Nanobody substitutions against a plasmid stabilization system protein

The target is a plasmid stabilization system protein, with this sequence: MSFQVRLNKKIRSILFSLPRSHQVRIGGLIDKLSENPYPSKARFVAISSANFDIKKCKGHQTRFRVQLGEYRLIYEVDEPNQLVLILKLDTRGDAY

The starting nanobody, numbered sequentially along its chain: QVQLQESGGGLVQAGGSLRLSCAASGSILSKPWIGWYRQAPGKQRELLASITIAHFTMYADSVKDRFTISRDNAKNTVYLQINSLKPEDTAVYYCNSDGFQRPPPPDDYWGQGTQVTVSS

Every structure here, and every gain, loss or lack of change in binding, is a computed estimate rather than a measurement.

What does F56L+Y59L+R102N do to the starting design?

Result: Predicted binding is reduced. In the starting binder, Phe56 of CDR2 rests against the target's Val5, Leu7 and Ile30, Arg102 of CDR3 lies against target Phe16, and Tyr59 has no steady partner. The candidate cannot be placed reliably, so its contacts are unknown. Shortening both contacting side chains may leave these hydrophobic surfaces poorly covered.

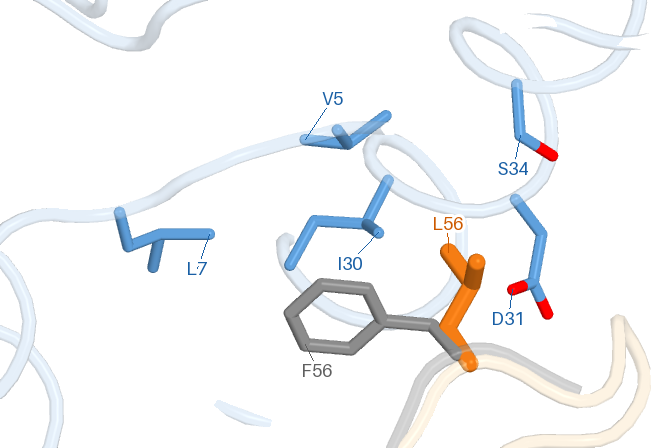
F56L laid onto the earlier pose near target Val5, Leu7 and Ile30, with the old side chain gray, the new one orange and target residues blue. These views use one predicted model apiece and draw its polar contacts as dashes; the text goes by what most predictions agree on, which may be fewer bonds.

How does P32V+Y59K+Q101N fare?

Result: It underperforms in silico, with no dependable binding geometry. Binder Pro32 in CDR1 normally meets target Val24, and binder Gln101 in CDR3 meets target Arg20. Valine lacks proline's backbone constraint and asparagine has less reach than glutamine, but neither can be singled out.

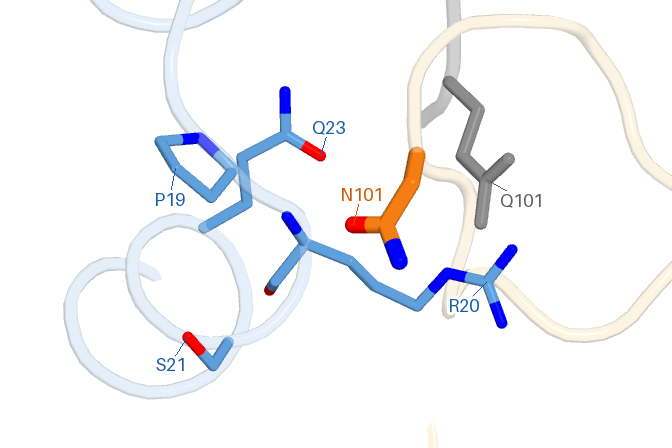
Q101N laid onto the earlier pose near target Pro19, Arg20 and Gln23.

What about P32I+Y59V+D98E?

Result: This combination is expected to hurt, and its placement is uncertain. Besides replacing the proline beside target Val24, it alters the binder's Asp98, which forms a salt bridge from CDR3 to target Arg20. Glutamate keeps the charge but carries it farther out, possibly upsetting that pairing.

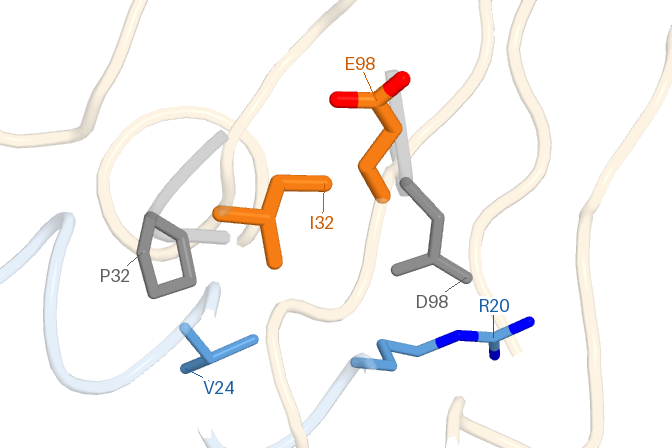
P32I and D98E laid onto the earlier pose near target Arg20 and Val24.

What follows from I53Y+F56Y+Y59I?

Result: The candidate is less likely to bind, by the model, which finds no reliable fit. Binder Ile53 hydrogen-bonds to target Asp31 through its backbone, which tyrosine could also do in principle. Its added bulk, or a new hydroxyl at position 56 facing the target's hydrophobic Val5, Leu7 and Ile30, might be the difficulty.

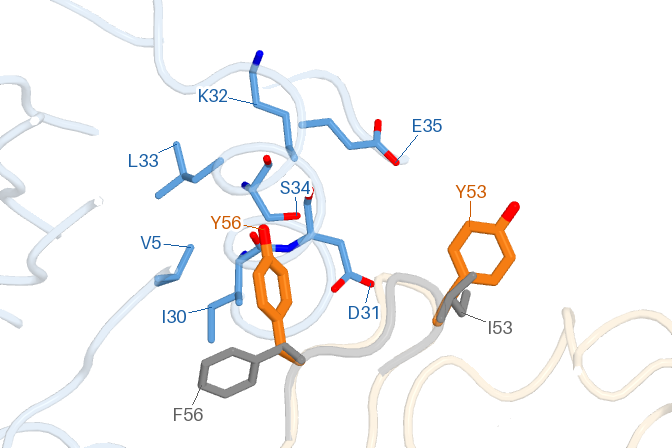
F56Y and I53Y laid onto the earlier pose near target Val5, Ile30 and Asp31.

How does Y59E+F100Q+Q101L compare?

Result: It is expected to reduce affinity, and no trustworthy arrangement emerges. Binder Phe100 in CDR3 covers the target's Leu15, Phe16 and Gln23, while Gln101 adjoins target Arg20. The substitutions put a polar group by a largely hydrophobic surface and a hydrophobic group by a charge, both plausible mismatches.

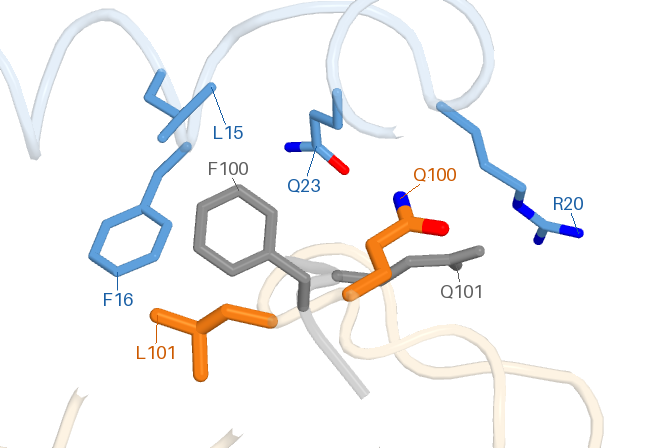
F100Q and Q101L laid onto the earlier pose near target Leu15, Phe16, Arg20 and Gln23.

What happens with P32I+W33R+D98N?

Result: Predicted binding falls, and the complex cannot be modelled with assurance. Binder Trp33 in CDR1 lies over target Gly27 and hydrogen-bonds to the backbone of target Gln23. Arginine replaces that flat ring with a flexible charged chain, while Asn98 lacks the charge for a salt bridge to target Arg20. Either could contribute, as could losing Pro32.

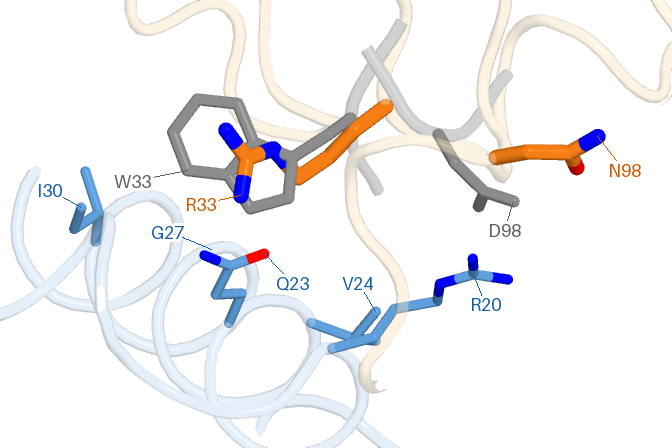
W33R and D98N laid onto the earlier pose near target Arg20, Gln23, Val24 and Gly27.

What does A54K+M58L+F100I do?

Result: It outperforms the start in silico by a wide margin and becomes the working design. In CDR2, Lys54 keeps alanine's backbone hydrogen bond to target Asp31 and adds a salt bridge to target Glu35. Leu58 retains methionine's contacts with target Arg12 and Phe16, and Ile100 retains phenylalanine's with target Phe16 and Gln23. Both give up target Leu15, which binder Trp33 now reaches. Better charge pairing and a rearranged hydrophobic fit are plausible reasons, though the credit cannot be divided.

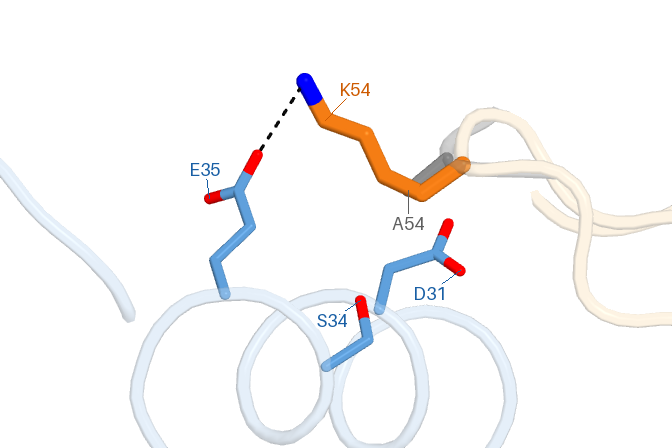
A54K beside target Asp31, Ser34 and Glu35.

What is the effect of T52E alone?

Result: It is expected to hurt severely, leaving the binder without a reliable placement. Thr52 in CDR2 hydrogen-bonds to target Asp31. Glutamate replaces a small donor with a longer, negative side chain, which probably both loses the bond and repels the aspartate.

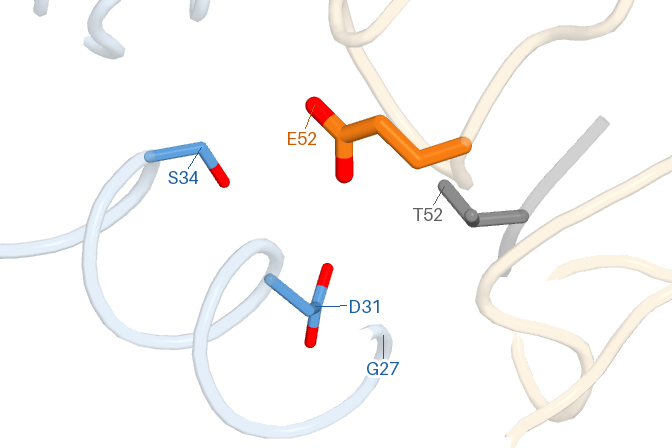
T52E near target Gly27, Asp31 and Ser34.

How does T52Y+F56W+L58R fare?

Result: Predicted binding is greatly reduced, and the binder docks differently. Tyr52 meets target Ile30 instead of bonding to Asp31. Trp56 leaves the target's Val5, Leu7 and Ile30 for Val24, Gly27 and Gly28, while Arg58 leaves target Arg12 and Phe16 for a salt bridge with Asp31. The larger side chains may not fit the original arrangement, and a new salt bridge does not guarantee a better design.

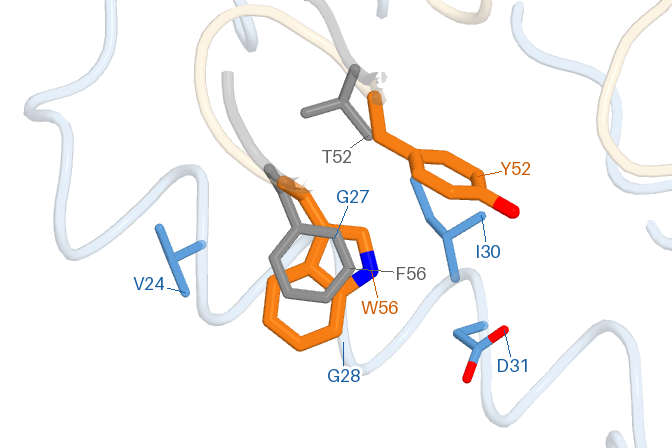
F56W and T52Y near target Val24, Gly27, Ile30 and Asp31, with the old binder laid onto the new pose.

What about F56S alone?

Result: This is expected to reduce affinity sharply, and the model settles on no clear complex. Small, polar serine cannot cover the target's Val5, Leu7 and Ile30 as phenylalanine does. That patch, where a strand, a loop and a helix meet, appears to be an important anchor.

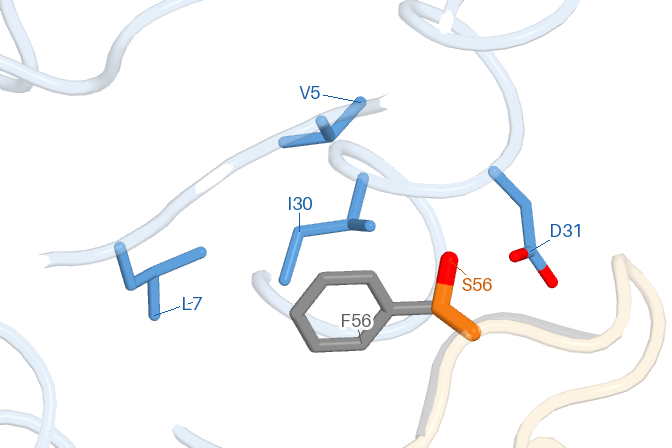
F56S laid onto the earlier pose near target Val5, Leu7, Ile30 and Asp31.

What does R102E do?

Result: The candidate is far less likely to bind, by the model. Binder Arg102 lies against target Phe16, whereas glutamate only grazes it. Arginine's flat, positive end suits an aromatic face, and a shorter, negative side chain is probably a poor replacement.

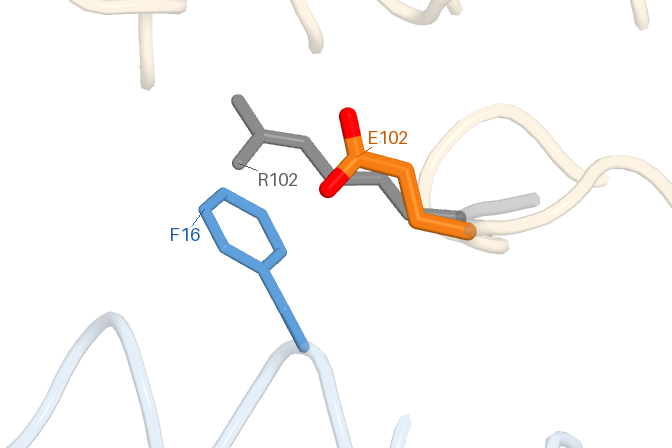
R102E beside target Phe16.

How does P106F compare?

Result: It is expected to help, and it joins the working design. Neither proline nor phenylalanine at this CDR3 position touches the target consistently, so the contacts do not explain the gain. An effect on the loop's shape is possible.

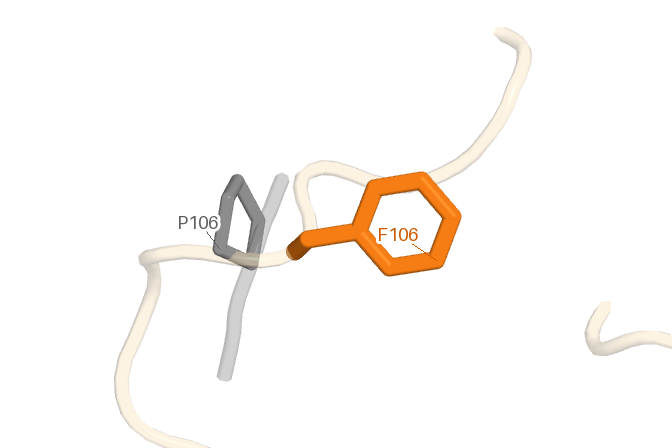
P106F, with no target residue close enough to be drawn.

What happens with R102L?

Result: It underperforms badly in silico. Leucine still contacts target Phe16, so simply touching the ring is not enough. Together with the glutamate result, this suggests that arginine's charge or shape matters, although the contacts alone do not show how.

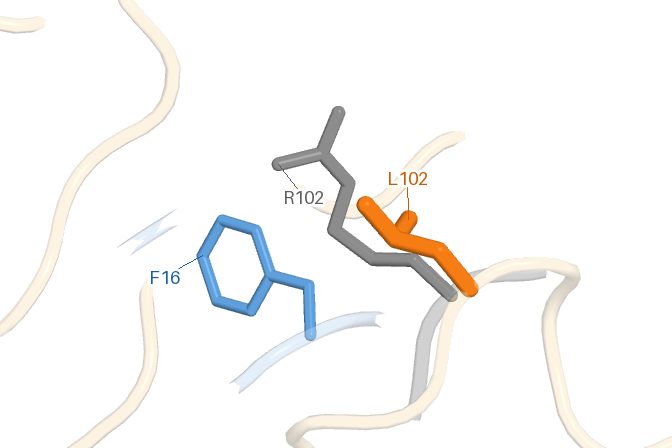
R102L beside target Phe16.

What follows from P32Q+K54R+R102Y?

Result: Predicted binding drops steeply, with no credible placement. The binder loses Pro32 at target Val24, Lys54 at target Asp31 and Glu35, and Arg102 at target Phe16. Arginine at 54 preserves the charge and is not tested alone. The earlier single substitutions make position 102 a reasonable suspect.

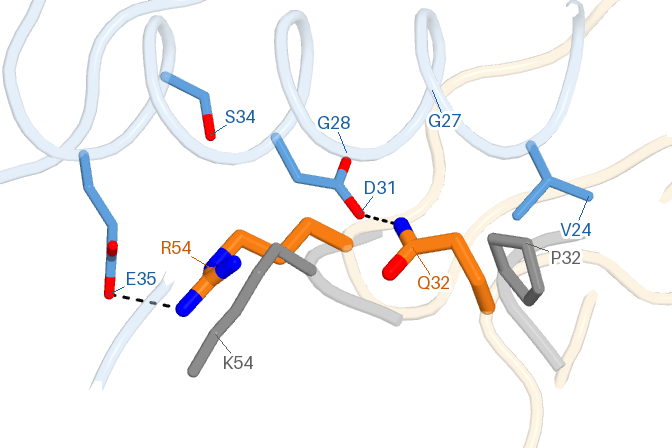
K54R and P32Q near target Val24, Asp31 and Glu35.

How does W33L+Q101R+R102S fare?

Result: It is expected to hurt greatly, and the binder shifts. Trp33 had covered the target's Leu15, Gly27 and Ile30 and bonded to the Gln23 backbone; leucine merely touches Gln23 and Val24. Arg101 and Ser102 lose steady contact with target Arg20 and Phe16, respectively. Binder Phe56 slips off target Val5, and binder Leu58 trades target Arg12 and Phe16 for Leu15, so the disturbance spreads beyond the substituted sites.

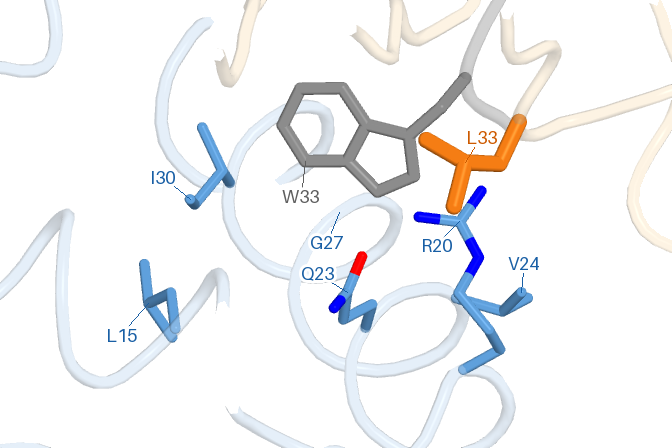
W33L near target Leu15, Gln23, Val24, Gly27 and Ile30.

What does W33L do by itself?

Result: Predicted binding is reduced, though less than with the added CDR3 substitutions. The binder again shifts, bringing Leu33 against target Arg20, Gln23 and Val24 without the backbone hydrogen bond. Binder Tyr37 and Ser50 gain hydrogen bonds to target Arg20. These apparently do not offset the losses, which include binder Phe56's contact with target Val5 and framework Asp61's salt bridge to target Arg12.

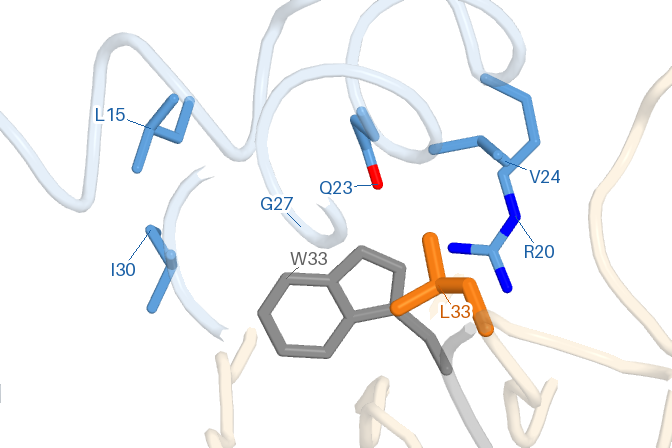
W33L near target Leu15, Arg20, Gln23, Val24 and Gly27.

And W33F?

Result: It also underperforms in silico. Phe33 touches target Gln23 and Val24 instead of Leu15, Gly27 and Ile30. The binder shifts, breaking its Asp61 bridge to target Arg12 and pulling its Ile100 off target Phe16. Like leucine, phenylalanine lacks tryptophan's breadth and ring NH, which probably hold the binder in register.

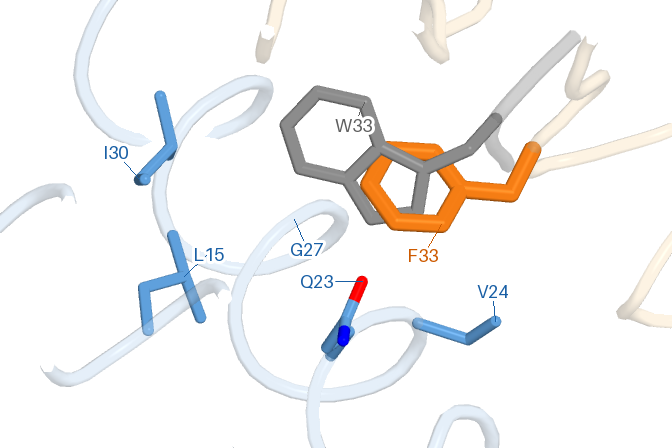
W33F near target Leu15, Gln23, Val24, Gly27 and Ile30.

What about P32V+F56I+Y59D?

Result: The candidate is much less likely to bind, by the model, and its position is unresolved. Binder Pro32 beside target Val24 is replaced, as is Tyr59, which only brushes target Arg12 in the working design. Isoleucine at 56 is hydrophobic but may not span the target's Val5, Leu7 and Ile30 as a ring does. The individual effects remain unknown.

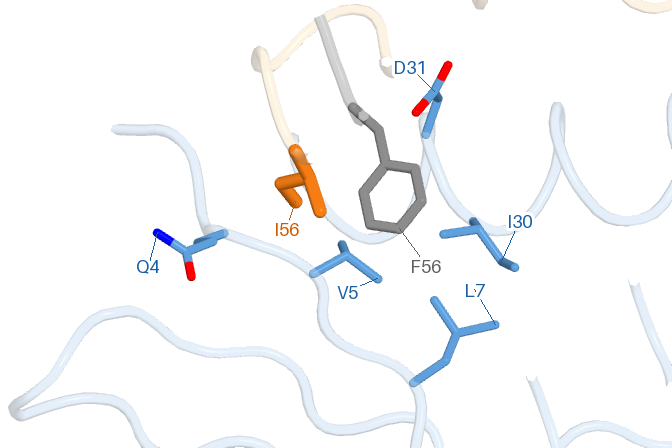
F56I laid onto the earlier pose near target Val5, Leu7 and Ile30.

How does Q101R+R102S+D108E compare?

Result: It is expected to reduce affinity. Where binder Gln101 rested against target Arg20, arginine only skims the stretch from Leu18 to Arg20, plus Gln23, perhaps because like charges repel. Ser102 gives up target Phe16, and CDR3 position 108 has no steady partner before or after. The contacts do not explain why this loss is milder than those from R102E or R102L alone.

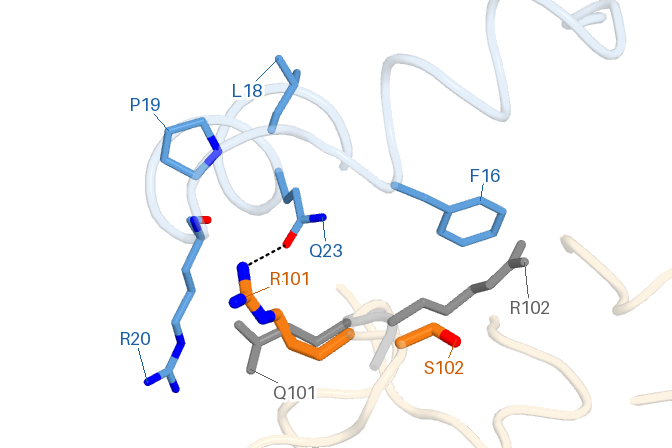
Q101R and R102S near target Phe16, Pro19, Arg20 and Gln23.

The best design overall carries A54K+M58L+F100I+P106F. It far outperforms the start in silico, and its interface is predicted with confidence. Its sequence is: QVQLQESGGGLVQAGGSLRLSCAASGSILSKPWIGWYRQAPGKQRELLASITIKHFTLYADSVKDRFTISRDNAKNTVYLQINSLKPEDTAVYYCNSDGIQRPPPFDDYWGQGTQVTVSS

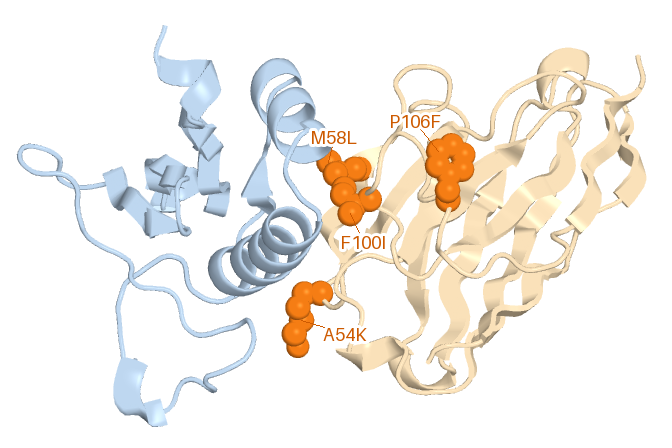
The final complex, with the target pale blue, the binder pale orange and side chains that differ from the start as orange spheres.

The predictions favor a binder that covers the target's hydrophobic surfaces and complements the charges around them. Tryptophan at binder position 33 spans target Leu15, Gly27 and Ile30 while bonding to the Gln23 backbone, and phenylalanine at 56 covers target Val5, Leu7 and Ile30. Target Phe16 is surrounded by the binder's Leu58, Ile100, Arg102 and framework Leu47, with arginine preferred at 102.

At target Asp31, the predictions favor a small hydrogen-bond donor, Thr52, supported by the backbones of binder residues 53 and 54. Lys54 supplies a positive charge for target Glu35, although its benefit is seen only together with Leu58 and Ile100. Binder Asp61 pairs with target Lys9 and Arg12, and binder Asp98 with target Arg20. Pro32, Tyr59, Asp98 and Gln101 are sensible to keep, but are only ever changed in combinations. Phe106 is favored without any steady target contact.

The models argue against a negative charge at 52, a smaller side chain at 33, a small polar one at 56, an acidic or aliphatic one at 102, and adding bulk at several CDR2 positions at once.